The target is a secondary thiamine-phosphate synthase enzyme from the DPANN group.

Target: MMKTIGINTTKKEEILDITPRIEEIIQESGVKEGLCSIYSKHTTASIIINENDDPCVQEDILKFFSQTVKKGVWTHDFSGRCDRDQNGNCHIKASMIGPSETVPIKDGKLLLGRWQSIFFCEFDGPRSPREIVVTILGRE

Starting nanobody, numbered sequentially: EVQLVESGGGQVETGGSLRLSCQASGSTFDIRYYAWFRQRPGKEREFVATIGRSPYYPTYGSSVKGRFTISRDNAKSTVYLQMNSLKPEDTAVYYCYASGPGGSSWGQGTQVTVSS

Backbone model:
């Protein structure tokens, strides 16, 4: 089974919990044992698994990348042979994290630890739409 | 096991407001998140909103962002959906969902009807 999640992001940067949408897709698939692939189709966004219990963790993640990957200093931003879209930092942040995660399915559920949630990370928003492909592969 | 009971549905005019409630009972301490989904007539069920253990990190579906607010009261094991600026396309059966390490549960649903 393959489904696309559409998201409209509203801030320059934000982290959105997509776990419930993925779990609903797994339930629809009827797969009890297998793999779930979560893939972002965008070069300036990423998929991450992290905590959704501490309100500061998401803020710290965004703060770290903003402090580490400065805007406006990358060749993509200013070179005449390049697009000069002023978002070189966004591409680098997305590349540092990656566009996908794979999570096992057991007993018809995502095999997540107690503190794990699946997030979509926007680095170059607002964007409409952002597309996330969820692929469910069953054992049989 | 967690049991979920929705309430607060009903009929309202376009531009009006409703507040849905979902009361959880049973083994509620191990719930990772609550979510609201809805099923509009003739459509597939769609995501509305989710809230984790921390009330500061809600996520909303694109069609309701800015108009709906999810919140939770952990002392009462209750999750809410405040629905403002309602439109006819918001007419649906609204379902509460809870998930965590101990399992997941759906409510029976509550009807929301928005008239023009």
């Amino acid at each position: 089974m393959m489904k696309t999640i559409g998201i409209n992001t509203t801030k320059k940067e934000e982290i959105l919990d997509i776990t419930p949408r993925i779990e609903e897709i797994i339930q629809e698939s009827g797969v009890k044992e297998g793999l779930c692939s979560i893939y972002s189709k965008h070069t300036t966004a990423s998929i991450i698994i992290n905590e959704n219990d501490d309100p500061c963790v998401q803020e710290d993640i965004l703060k770290f990348f903003s402090q580490t990957v400065k805007k406006g200093v990358w060749t993509h931003d200013f070179s005449g042979r390049c697009d000069r879209d002023q978002n070189g930092n966004c591409h680098i942040k997305a590349s540092m994290i990656g566009p996908s995660e794979t999570v096992p399915i057991k007993d018809g559920k995502l095999l997540l630890g107690r503190w794990q949630s699946i997030f979509f990370c926007e680095f170059d928003g607002p964007r409409s739409p952002r597309e996330i492909v969820v692929t469910i592969l069953g054992r049989e | 096991e967690v049991q979920l009971v929705e309430s607060g549905g009903g009929q309202v005019e376009t531009g009006g407001s409703l507040r849905l409630s979902c009361q959880a009972s049973g083994s509620t301490f191990d719930i990772r998140y609550y979510a609201w989904f809805r099923q509009r007539p003739g459509k597939e069920r769609e995501f509305v909103a989710t809230i984790g253990r921390s009330p500061y990190y809600p996520t909303y579906g694109s069609s309701v962002k800015g108009r709906f607010t999810i919140s939770r009261d952990n002392a009462k094991s209750t999750v809410y959906l405040q629905m403002n600026s309602l439109k006819p396309e918001d007419t649906a059966v609204y379902y509460c969902y809870a998930s965590g390490p101990g399992g997941s549960s759906w409510g029976q649903g509550t009807q929301v009807t928005v008239s023009s």

All structures and binding outcomes here are computer predictions, not measurements.

## Round 1

Problem: Binder Arg32 hydrogen-bonds to the backbone of target Gly113 and Gln116, while binder Tyr56 rests on target Pro55. How should Arg32 to Lys with Tyr56 to Phe affect binding?

Solution: Binding is likely impaired. Lysine keeps those bonds, but Phe56 makes no steady contact and binder Ser54 leaves target Asp53. CDR2 may loosen, though neither replacement is tested alone.

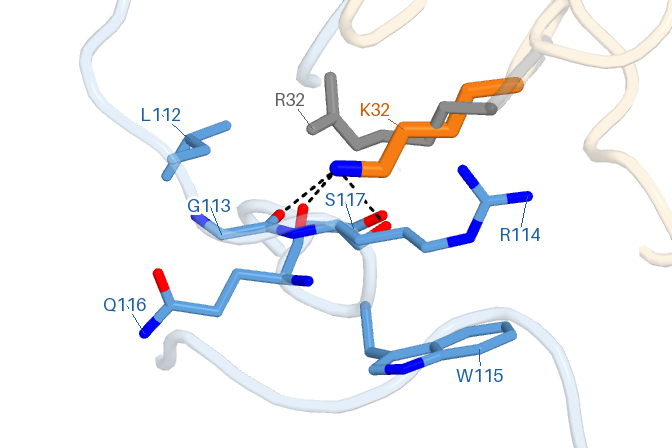
Arg32 to Lys near target Gly113 and Gln116, with the old side chain gray, the new orange and target residues blue. Only one of the repeated predictions is pictured each time, with dashes for its possible hydrogen bonds; the text follows the consensus of the predictions, so the two can differ.

## Round 2

Problem: Binder Ser99 hydrogen-bonds to target Glu23. Is Ser99 to Tyr, with Arg32 to Met, an improvement or a regression?

Solution: A large predicted regression, with no reliable pose. Methionine cannot donate arginine's hydrogen bonds, and tyrosine may crowd serine's space.

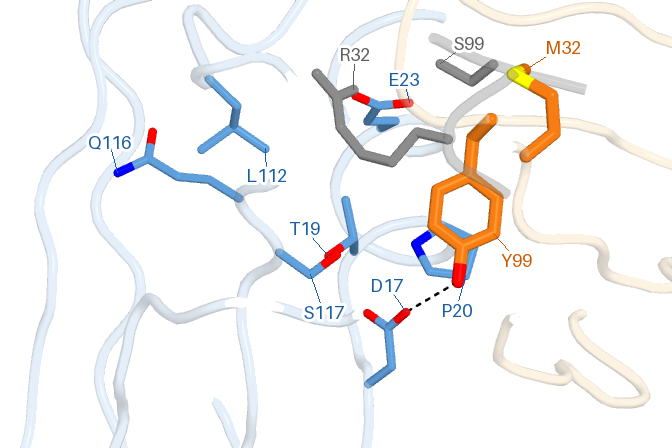
Ser99 to Tyr and Arg32 to Met near target Glu23 and Gln116.

## Round 3

Problem: Binder Gly52, in CDR2, grazes target Asn52. What is the net effect of Gly52 to Asn?

Solution: A large loss in predicted binding. The complex becomes uncertain, perhaps because the loop needs glycine's smallness or backbone freedom.

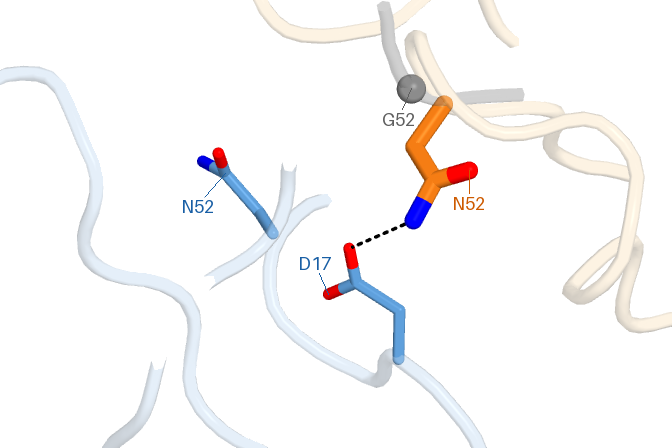
Gly52 to Asn near target Asp17 and Asn52.

## Round 4

Problem: Binder Tyr57 lies against target Pro55 and Gln58, hydrogen-bonding to Pro55's backbone. Is binding gained or reduced with Tyr57 to Phe?

Solution: Neither; predicted binding is about unchanged, and tyrosine stays. Phenylalanine loses the bond but keeps the packing and reaches target Asn52, suggesting that the ring matters most.

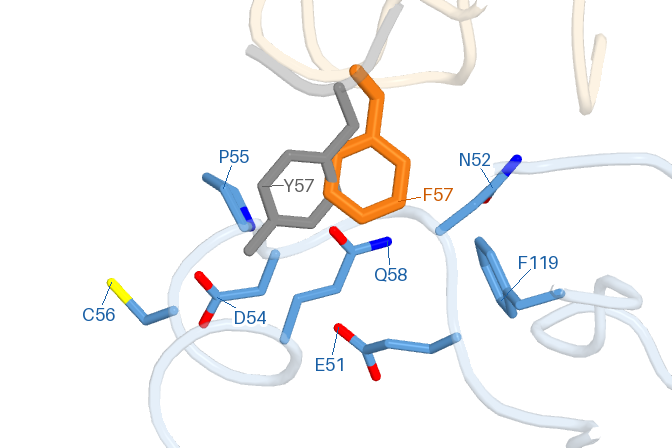
Tyr57 to Phe near target Asn52, Pro55 and Gln58.

## Round 5

Problem: Binder Thr50 sits against target Pro20. Does Thr50 to Leu compromise binding?

Solution: Yes, severely, in the prediction. No dependable pose emerges. Leucine suits proline's nonpolar ring chemically but is probably too large here.

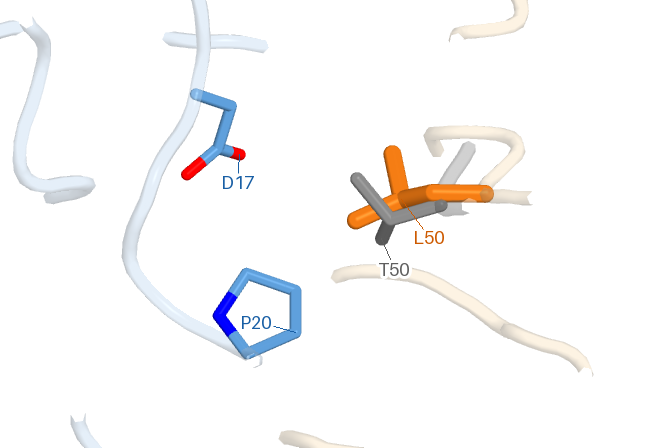
Thr50 to Leu near target Asp17 and Pro20.

## Round 6

Problem: Binder Tyr97 packs against and hydrogen-bonds to target Gln27, and binder Tyr56 contacts target Pro55. Is Tyr56 to Trp with Tyr97 to Phe affinity-enhancing, affinity-reducing or neutral?

Solution: Affinity-reducing, as modelled. Both new rings keep their partners, but the bond to Gln27 disappears. The missing hydroxyl is a plausible cause, though tryptophan may contribute.

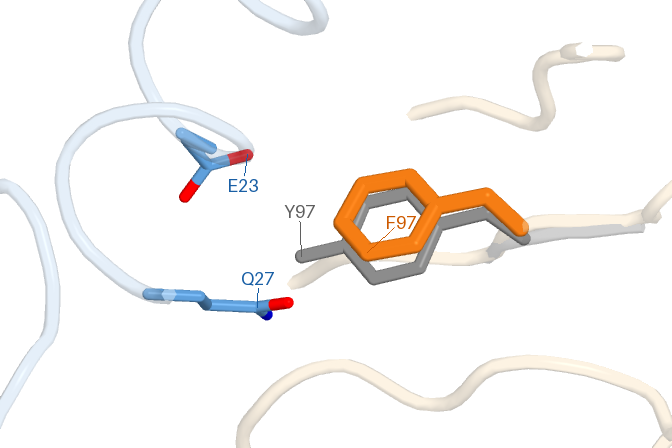
Tyr97 to Phe near target Glu23 and Gln27.

## Round 7

Problem: Binder Tyr97 still meets target Gln27. How should Tyr97 to His compare with the working design?

Solution: Binding is likely much impaired, and the placement is unresolved. Histidine can hydrogen-bond but may be too short to replace tyrosine's ring and hydroxyl.

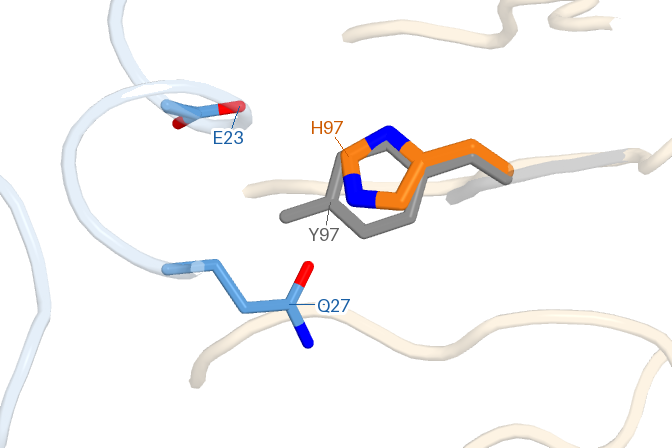
Tyr97 to His near target Glu23 and Gln27.

## Round 8

Problem: Binder Tyr33 covers target Thr19, Pro20 and Glu23, hydrogen-bonding to the last; binder Tyr57 meets target Pro55 and Gln58. Is Tyr33 to Ile with Tyr57 to His an improvement or a regression?

Solution: A steep predicted regression, without a trustworthy pose. Isoleucine lacks a ring and hydroxyl, while histidine offers less packing surface. Either could be responsible.

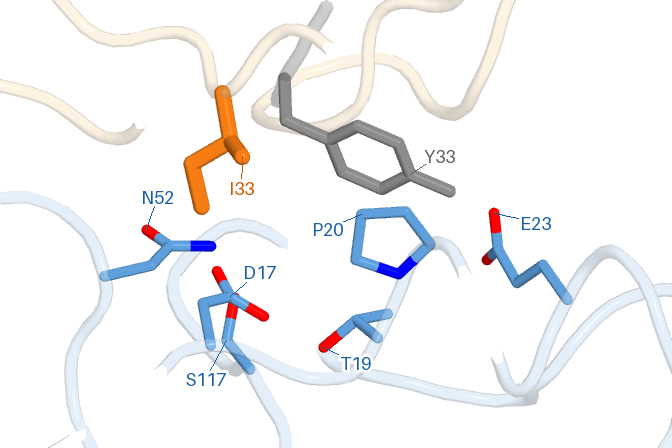
Tyr33 to Ile near target Thr19, Pro20 and Glu23.

## Round 9

Problem: Binder Phe29 brushes target Arg114, and binder Pro101 packs against it. What is the net effect of Phe29 to Ile with Pro101 to Leu?

Solution: Essentially none on predicted binding, so neither is kept. Leucine preserves the packing, Ile29's backbone hydrogen-bonds to Arg114, and binder Arg32 bonds to target Leu112's backbone. Extra bonds need not bring a gain.

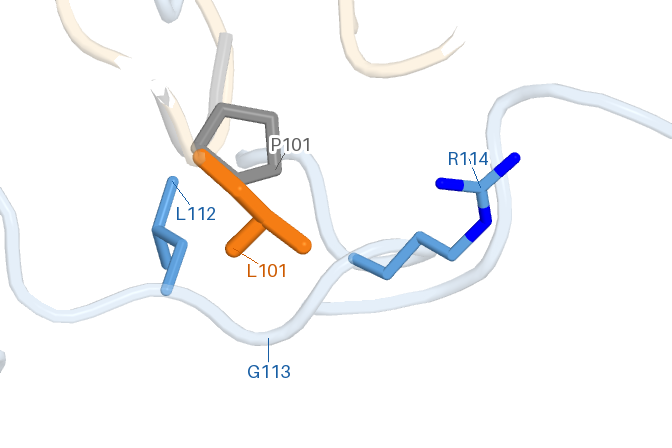
Pro101 to Leu near target Leu112, Gly113 and Arg114.

## Round 10

Problem: Binder Pro101, in CDR3, leans on target Arg114. Is binding gained or reduced with Pro101 to Thr?

Solution: Gained, by prediction, and Thr101 enters the working design. Threonine hardly contacts Arg114, but binder Asp30 now packs against it. A small polar residue may let this charged pair settle together better than proline or leucine does.

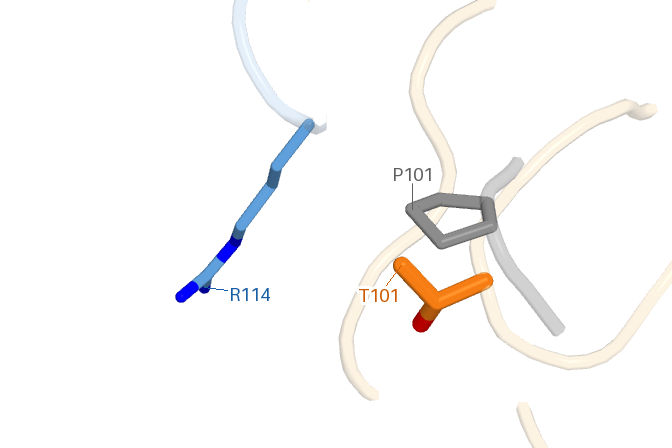
Pro101 to Thr beside target Arg114.

## Round 11

Problem: Binder Gly52 skims target Asn52, while binder Tyr57 now contacts target Pro55, Gln58 and Glu59, hydrogen-bonding to the last. Does Gly52 to Asn with Tyr57 to Phe compromise binding?

Solution: Yes, the predicted loss is large and the pose uncertain. Rounds 3 and 4 point to the asparagine as the likelier cause.

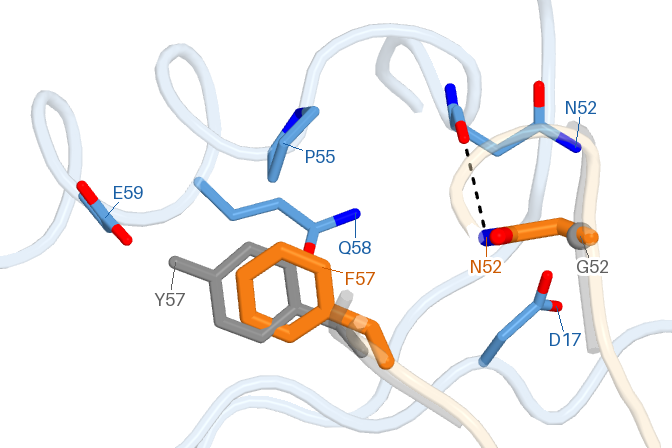
Tyr57 to Phe and Gly52 to Asn near target Asn52, Pro55 and Glu59.

## Round 12

Problem: Binder Arg53 contacts target Asp53 and Trp115 and hydrogen-bonds to the backbone of target Asn52 and Arg114, near the latter's like charge. Is Arg53 to Asp with Gly52 to Ser affinity-enhancing, affinity-reducing or neutral?

Solution: Strongly affinity-reducing in the model, with no settled pose. Aspartate may repel target Asp53, and even serine may be too much where glycine sits.

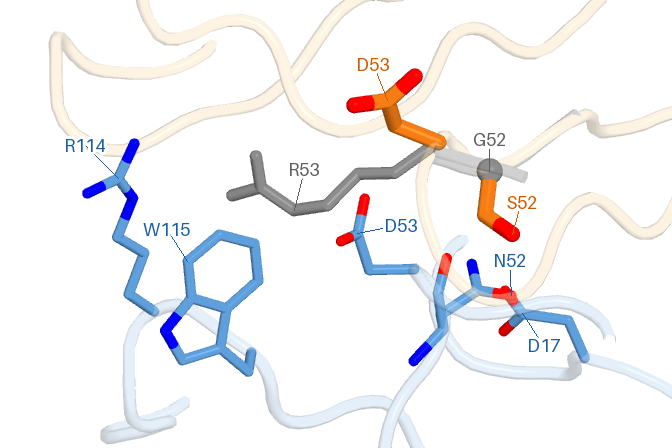
Arg53 to Asp and Gly52 to Ser, laid onto the earlier design's pose, near target Asn52, Asp53 and Arg114.

## Round 13

Problem: Binder Tyr33 still spans target Thr19, Pro20 and Glu23. Binder Thr59 touches target Leu16 and hydrogen-bonds to target Asp17's backbone. How should Tyr33 to Trp with Thr59 to Pro fare?

Solution: Binding is likely far weaker, and no convincing complex forms. Tryptophan may fit poorly, while proline removes hydrogen-bond donors and could distort the backbone.

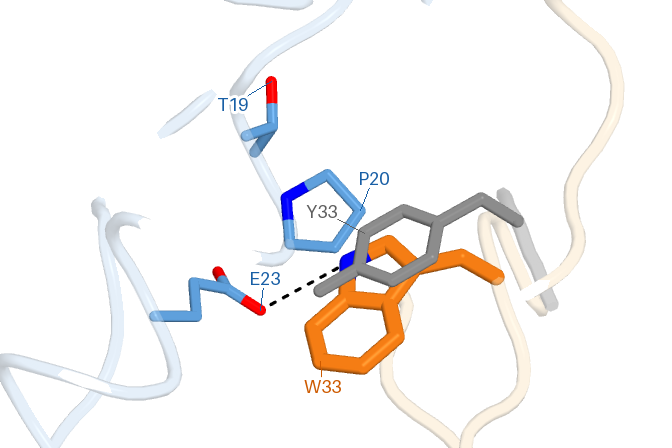
Tyr33 to Trp near target Thr19, Pro20 and Glu23.

## Round 14

Problem: In CDR3, binder Gly103 has no steady partner and Ser104 grazes target Gln27. Is Gly103 to Trp with Ser104 to Tyr an improvement or a regression?

Solution: A predicted improvement, and both join the working design. Tyr104 packs against target Gln27 and Lys109, which Trp103 only brushes. Binder Arg32 trades its bond to target Gly113 for Ser117, binder Tyr33 shifts its bond from target Glu23 to Asp17, and binder Asp30 stops packing against target Arg114. Aromatic cover over the long glutamine and lysine side chains may help, but neither replacement is tested alone.

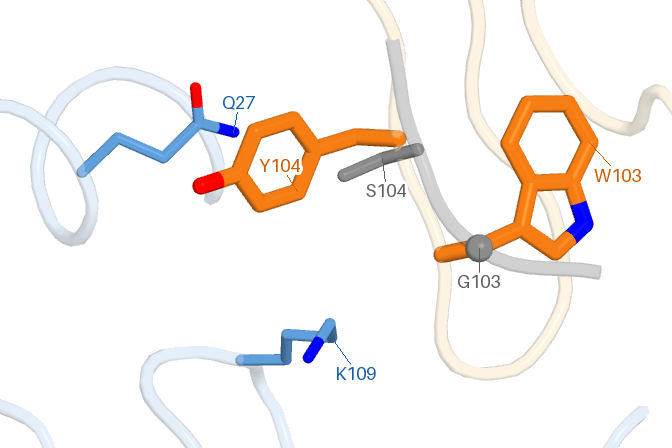
Ser104 to Tyr and Gly103 to Trp near target Gln27 and Lys109.

## Round 15

Problem: Binder Gly102 lightly touches target Lys109. What is the net effect of Gly102 to Trp?

Solution: A large loss in predicted binding. Tryptophan adds little contact. Binder Ser99 bonds to Lys109 and binder Tyr33 regains target Glu23, but Tyr33 loses target Asp17, while binder Arg32 loses target Ser117 and nears Lys109's positive charge. Replacing glycine may reshape the loop and displace its neighbors.

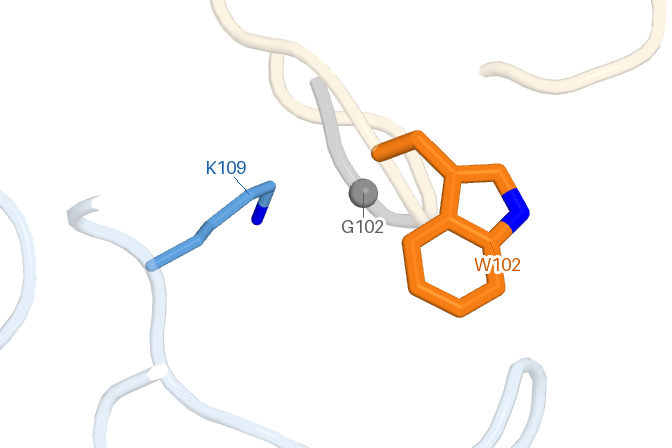
Gly102 to Trp beside target Lys109.

## Round 16

Problem: Binder Ala35 just reaches target Pro20, and binder Gly102 skims target Lys109. Is binding gained or reduced with Ala35 to Asp and Gly102 to Glu?

Solution: Greatly reduced, by prediction, with no credible pose. Burying a charge beside proline could be costly, as could losing glycine again.

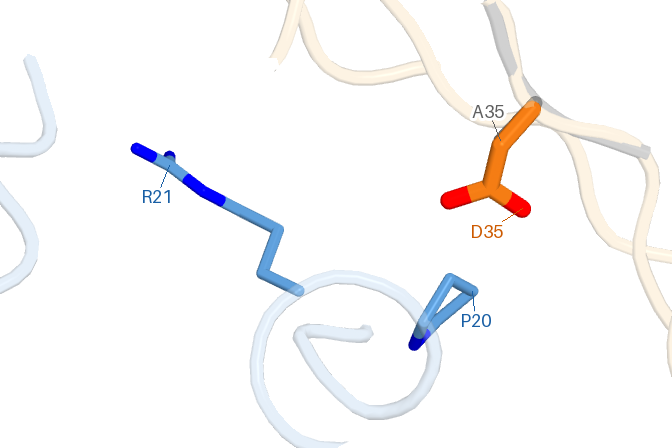
Ala35 to Asp, laid onto the earlier design's pose, near target Pro20 and Arg21.

## The resulting design

The best design comes from round 14 and carries Pro101 to Thr, Gly103 to Trp and Ser104 to Tyr. Its predicted binding is far better than the start's, with a confidently modelled interface.

Final sequence: EVQLVESGGGQVETGGSLRLSCQASGSTFDIRYYAWFRQRPGKEREFVATIGRSPYYPTYGSSVKGRFTISRDNAKSTVYLQMNSLKPEDTAVYYCYASGTGWYSWGQGTQVTVSS

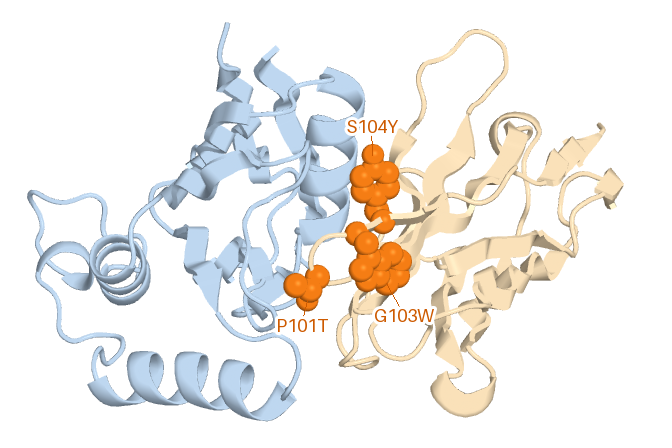
The final complex, target pale blue and binder pale orange, with changed side chains as orange spheres.

## What this target wants

Along the target helix from Thr19 to Gln27, the predictions favor aromatic residues that can also hydrogen-bond: binder Tyr33, Tyr97 and Trp106. Compact binder Thr50 meets target Pro20, binder Ser99 bonds to target Glu23, and binder Arg45 forms a salt bridge with target Glu24.

Nearby, they favor a long hydrogen-bond donor at binder position 32 for the backbone around target Gln116, a positive residue at 53 facing target Asp53, and tyrosine or phenylalanine at 57 over target Pro55. In CDR3, they prefer threonine at 101 and the Trp103 and Tyr104 pair toward target Gln27 and Lys109.

They disfavor replacing binder Gly52 or Gly102, enlarging Thr50, or giving up Tyr97. Paired replacements also caution, less firmly, against changing Tyr33 or Tyr56 and placing acids at binder positions 35 or 53.